Researcher: The target is an ABC transporter permease from Bacteroidota: MLMANVTPYLDETSVETCFKVEASCIFVKNGHLSETGLIENAAQTCATIVGQSFFDDKDKDGNKNKVVGYISAVKKVEVFALPKVGETITTKGELISRYDNEAFSSCTIASETFRNGELIVACTLNFLIHEV

The starting nanobody, numbered sequentially along its chain, is: EVQLVESGGGLVQPGRSLTLSCAASGFTVSNALMGWYRQAPGKQRELVAAIKGDATIYADSVKGRFTISRDNAKNSIYLQMNSLRPEDTALYYCARFEFLSPLAFTIYWGQGTQVTVSS

Modeller: All structures and binding effects here are computed predictions, not experimental findings.

Researcher: Should I expect Leu33→His, in the binder's CDR1, to boost binding?

Modeller: No, expect a decline, so the starting design remains the incumbent. Leu33 only grazes target Gln44 and Thr48, and the histidine variant has no reliable pose. Such light contacts do not explain the loss.

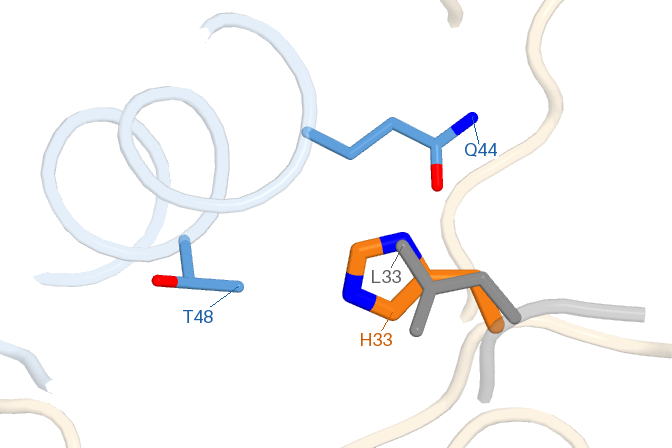
Leu33→His near target Gln44 and Thr48, with the old side chain gray, the new one orange and target residues blue. Here and below, any dashes link polar atoms that lie close in one sampled model; the text counts only contacts that most of the models share.

Researcher: Any binding penalty from Phe105→Ser in CDR3?

Modeller: Yes, a penalty is predicted, and the change is dropped. Phe105 rests against target Ala47, Val50, Gly69 and Phe127, with a backbone hydrogen bond to Gly69. The variant cannot be placed confidently, but serine is probably too small and polar for this hydrophobic patch.

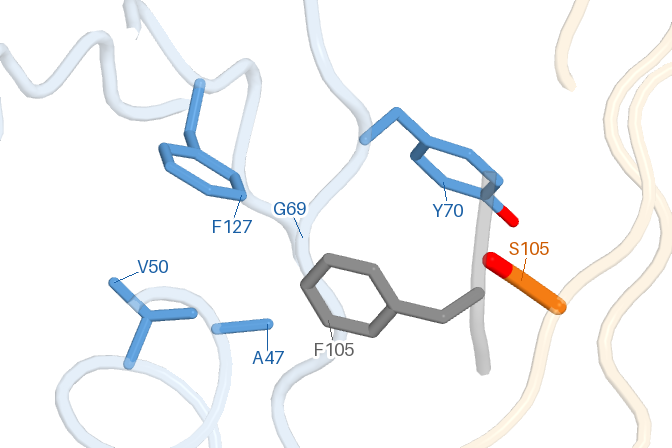
Phe105→Ser among target Ala47, Val50, Gly69 and Phe127.

Researcher: Does Ile107→Trp with Tyr108→Trp, both in CDR3, favour or disfavour binding?

Modeller: The pair disfavours predicted binding, so the incumbent stays. Ile107 touches target Val67 and bonds to it backbone to backbone, while Tyr108 lies against target Lys66. No dependable pose emerges with the tryptophans. Their bulk may disturb the backbone pairing, though either could be responsible.

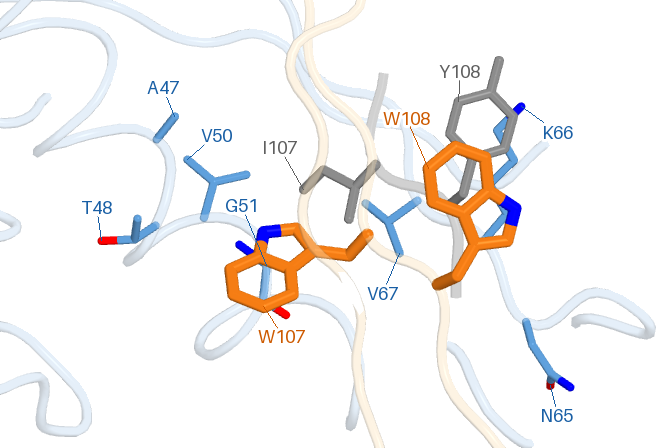
Ile107→Trp and Tyr108→Trp near target Gly51, Lys66 and Val67.

Researcher: Is Ile57→Ala in CDR2 likely to boost binding?

Modeller: No, expect about the same binding, and Ile57 stays. The isoleucine contacts target Thr17, whereas alanine finds no steady partner, suggesting that this contact contributes little.

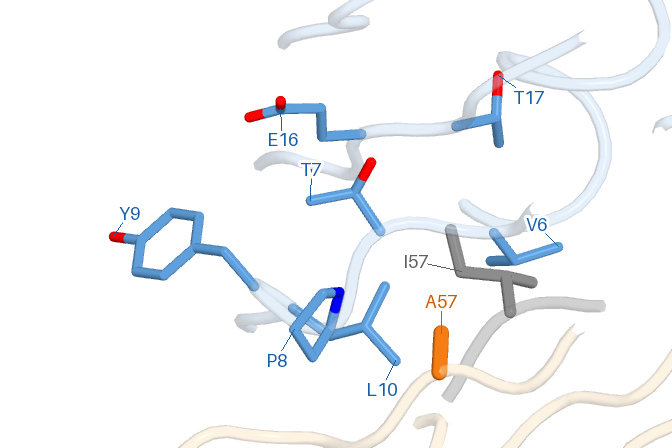
Ile57→Ala with target Val6, Thr7, Leu10 and Thr17.

Researcher: Is there a penalty for Phe99→Lys with Ile107→Arg in CDR3?

Modeller: Yes, modelled binding weakens, and neither is kept. Phe99 sits against target Gln44 and Ala47, and Ile107 against target Val67. The variant's pose is uncertain, but replacing hydrophobic side chains with charged ones plausibly costs packing, and charges are hard to pull out of water.

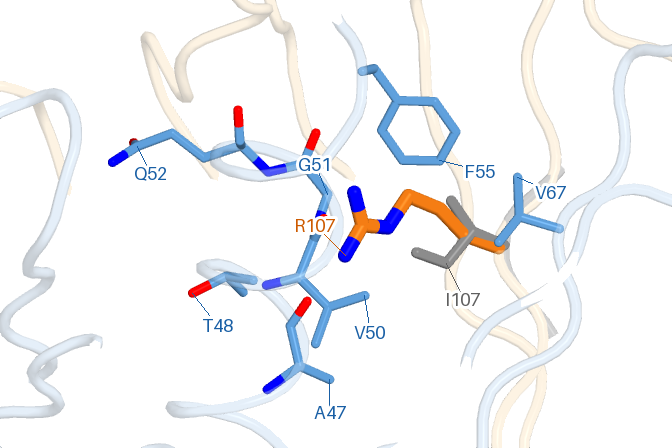
Ile107→Arg overlaid on the incumbent's pose, near target Val50, Gly51 and Val67.

Researcher: Do the CDR3 changes Leu103→Gly and Ala104→Met favour or disfavour binding?

Modeller: They favour it in the prediction, giving a new incumbent. Gly103 gives up leucine's packing against target Ile71 but keeps the backbone hydrogen bond there, and its backbone now also bonds to target Glu40. Where Ala104 skimmed target Gly69 and Tyr70, methionine lies across Val68 and Tyr70. Elsewhere, binder Leu33 and Lys52 meet target Leu2, and binder Ile57 meets target Thr7. Glycine's flexibility and methionine's reach may both help, but this round cannot separate them.

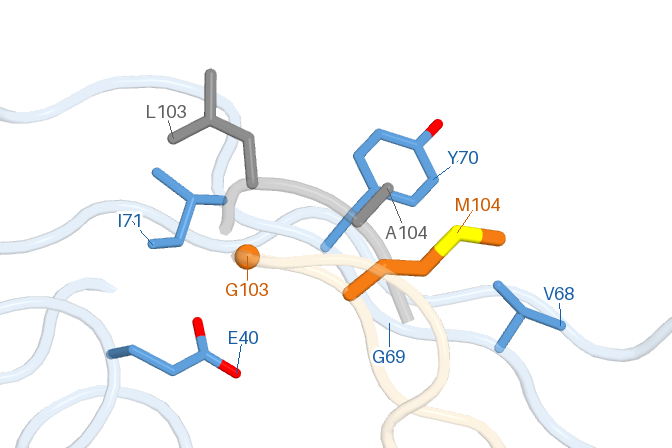
Leu103→Gly and Ala104→Met beside target Glu40, Val68, Tyr70 and Ile71.

Researcher: Should I expect a boost from Ile57→Ser in CDR2 plus Ser101→Thr in CDR3?

Modeller: Yes, a boost is predicted, and both carry forward. Ile57 by now contacts target Val6, Thr7 and Leu10. Serine hydrogen-bonds to the Thr7 backbone and nestles against target Pro8 and Leu10. Binder residue 101 only brushes target Glu40 either way, so the new hydroxyl at 57 is the likelier contributor, though it is not isolated.

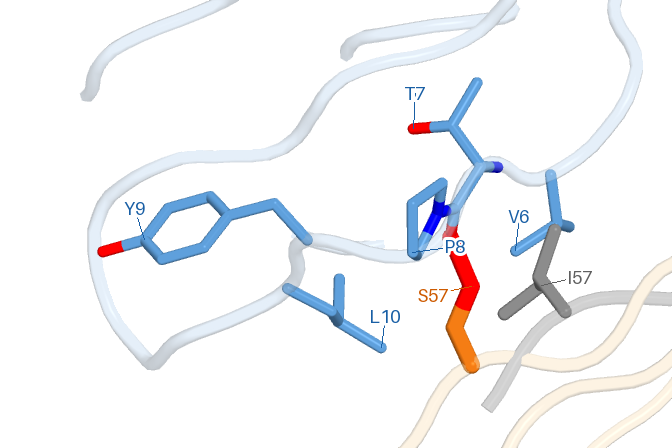
Ile57→Ser beside target Thr7, Pro8 and Leu10.

Researcher: Any penalty from Leu100→Tyr with Phe105→Ser in CDR3?

Modeller: Yes, a large predicted one, and the incumbent holds. Leu100 hardly reaches target Met1, while Phe105 still covers its hydrophobic patch. The variant has no trustworthy pose. Losing the ring fits the earlier serine result, though the tyrosine may add to the damage.

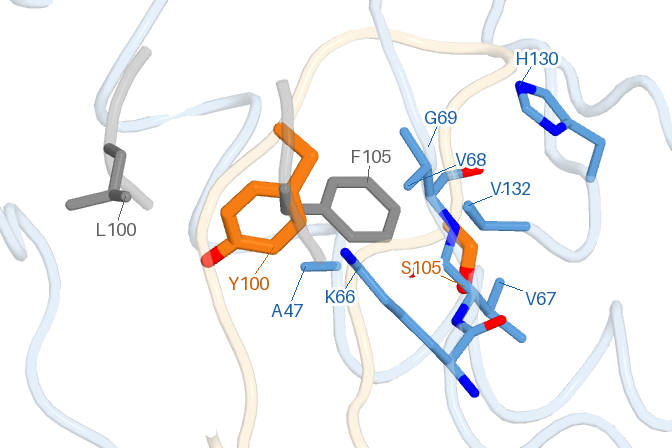
Phe105→Ser and Leu100→Tyr overlaid on the incumbent's pose, with target Ala47, Gly69 and His130.

Researcher: Does Phe99→Asn with Phe105→Tyr, again in CDR3, favour or disfavour binding?

Modeller: It strongly disfavours computed binding, so both are discarded. In the incumbent, Phe99 contacts target Leu2, Gln44 and Ala47 and pairs with the backbone of target Met1. The new pose is unresolved. Asparagine offers less nonpolar surface, and tyrosine's hydroxyl may fit poorly near target Val50 and Phe127; either could matter.

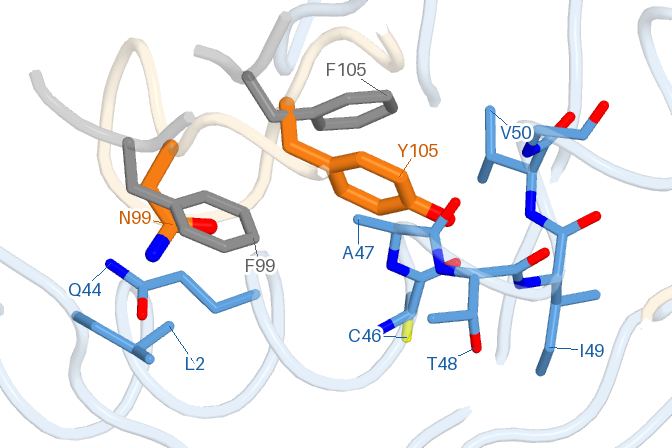
Phe105→Tyr and Phe99→Asn overlaid on the incumbent's pose, near target Leu2, Gln44, Ala47 and Val50.

Researcher: Would Lys52→Asn in CDR2 and Thr106→Ile in CDR3 boost binding?

Modeller: Yes, a boost is expected, and this becomes the incumbent. Asn52 retains lysine's contacts with target Leu2 and Asn5, adding hydrogen bonds to Asn5 and the target Val6 backbone. Ile106 leans on target Lys66, as threonine did. Binder Ser57 and Met104 pick up packing against target Val6 and Val68 respectively, and binder Lys63 bonds to the target Pro8 backbone. The short amide seems suited to the target's N-terminal loop, although Ile106 may share the credit.

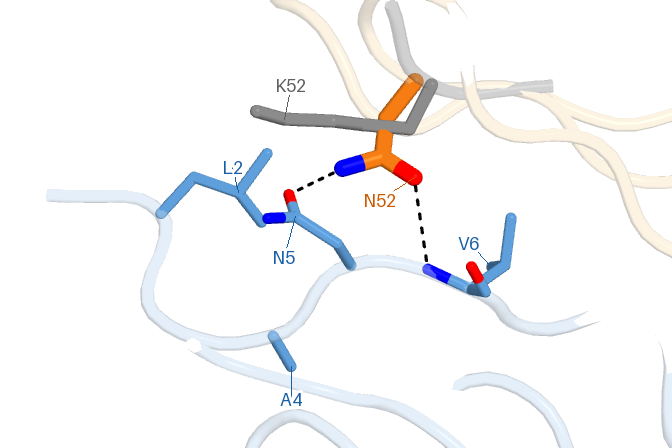
Lys52→Asn beside target Leu2, Asn5 and Val6.

Researcher: Do Leu33→Asp in CDR1 and Phe97→Leu in CDR3 carry a penalty?

Modeller: Yes, predicted binding falls, and neither is adopted. Asp33 scarcely meets target Leu2, which leucine rested against. Leu97 keeps the ring's contact with target Ala47 but loses Thr48. Binder Tyr37 also loses its hydrogen bond to the Thr48 backbone, and binder Asn52 lets go of target Asn5. Reduced hydrophobic packing may loosen these neighbours.

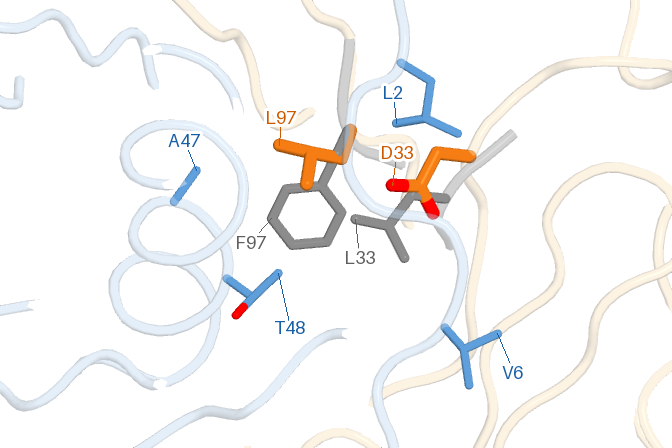
Phe97→Leu and Leu33→Asp with target Leu2, Ala47 and Thr48.

Researcher: Is binding favoured or disfavoured by Phe105→Leu with Ile107→Tyr in CDR3?

Modeller: It is heavily disfavoured in the prediction, leaving the incumbent in place. Phe105 and Ile107 pair with the target backbone at Gly69 and Val67, and the variant cannot be positioned reliably. Leucine may underfill the ring's site, or tyrosine may crowd its own.

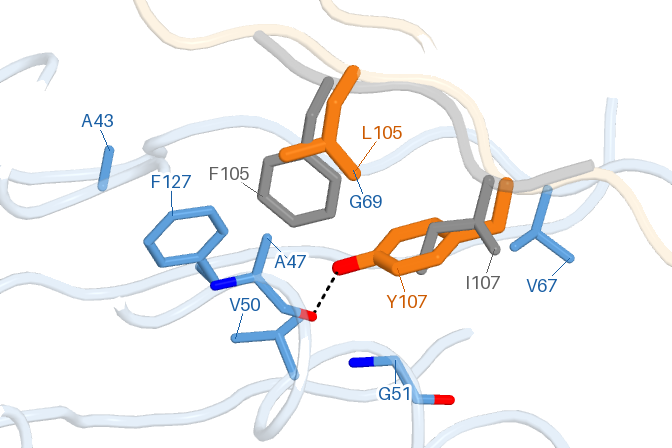
Ile107→Tyr and Phe105→Leu among target Ala47, Val67, Gly69 and Phe127.

Researcher: Should I expect Asn52→Asp in CDR2 with Gly103→Ser in CDR3 to boost binding?

Modeller: No, expect a steep decline, so both are dropped. Asp52 loses the hydrogen bonds to target Asn5 and Val6 and merely skirts that loop. Ser103 keeps the backbone bond to target Ile71 but loses the one to Glu40. Binder Ala55 and Pro102 also part from target Val6 and Phe27, respectively. Aspartate lacks the amide's hydrogen-bond donor, and serine restricts the backbone more than glycine, so either might be responsible.

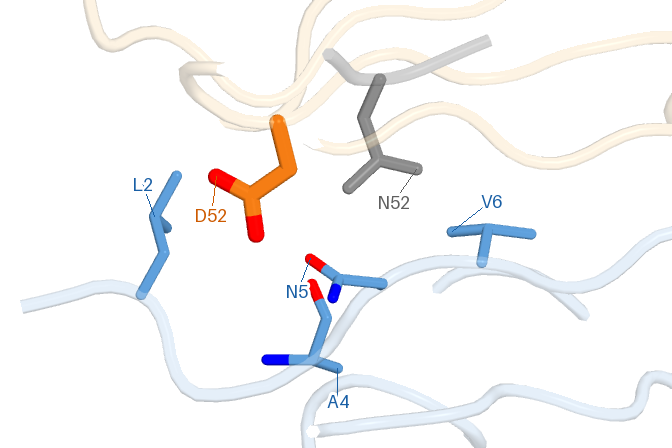
Asn52→Asp near target Leu2, Ala4, Asn5 and Val6.

Researcher: Any binding penalty from Tyr58→Met in CDR2?

Modeller: None; it is a predicted bonus, and Met58 joins the incumbent. Both side chains make only glancing contact with target Pro8 and Leu10, which leaves the gain unexplained.

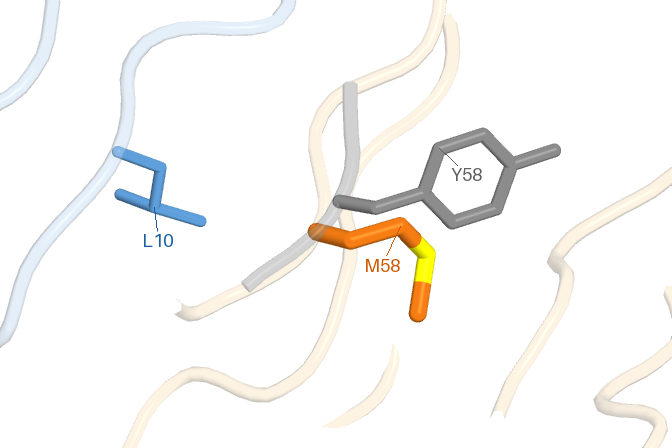
Tyr58→Met beside target Leu10.

Researcher: Does Leu33→Lys in CDR1 with Ile107→Leu in CDR3 favour or disfavour binding?

Modeller: It sharply disfavours modelled binding, and the incumbent stands. Leu107 keeps the backbone bond to target Val67 and adds packing there and at target Gly51. Lys33, however, largely loses target Leu2. Binder Asn52 loses Leu2 too, and its hydrogen bond to the target backbone moves from Val6 to Ala4. Binder Ser57 shifts its packing from target Val6 to Thr7, while binder Trp109 gains target Val67. The lysine may unsettle contacts along the target's N-terminal loop, though its effect is not isolated.

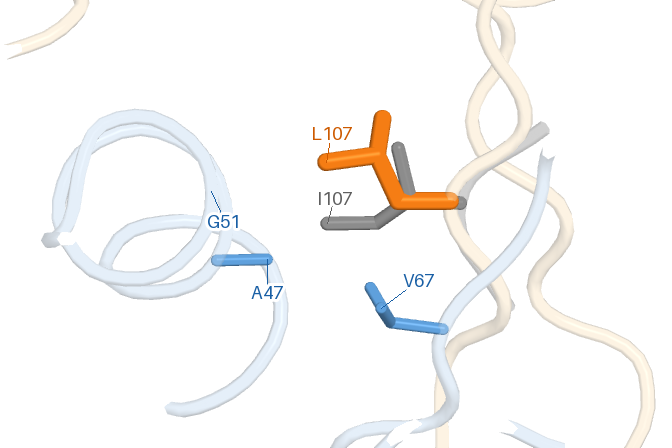
Ile107→Leu near target Ala47, Gly51 and Val67.

Researcher: Which design is best overall?

Modeller: The one carrying Lys52→Asn, Ile57→Ser, Tyr58→Met, Ser101→Thr, Leu103→Gly, Ala104→Met and Thr106→Ile. It is predicted to bind far better than the start, with a confidently modelled interface.

Its sequence is: EVQLVESGGGLVQPGRSLTLSCAASGFTVSNALMGWYRQAPGKQRELVAAINGDATSMADSVKGRFTISRDNAKNSIYLQMNSLRPEDTALYYCARFEFLTPGMFIIYWGQGTQVTVSS

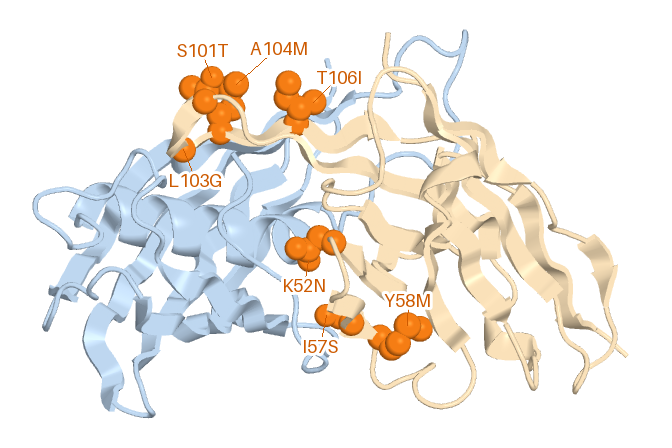
The final complex, with the target pale blue, the binder pale orange and side chains that differ from the start as orange spheres.

Researcher: What does this target want from a binder?

Modeller: The predictions favour a binder whose backbone at 103, 105, 107 and 109 pairs with target Ile71, Gly69, Val67 and Asn65. Binder Phe97, Phe99 and Phe105 cover the target helix around Ala47, with framework Tyr37 bonding to target Thr48. The case for a ring is clearest at 105. Flexible Gly103 and hydrophobic Met104 are favoured together.

Along the target's N-terminal loop, they favour binder Leu33 against target Leu2, and small, neutral hydrogen-bonding side chains at binder 52 and 57. Methionine is preferred to tyrosine at 58, for no evident reason.

They argue against shrinking the phenylalanines or making them polar, putting histidine or a charge at 33, using aspartate at 52, and replacing Gly103 or Ile107. Most of these warnings come from paired changes, so they apply most firmly to those combinations.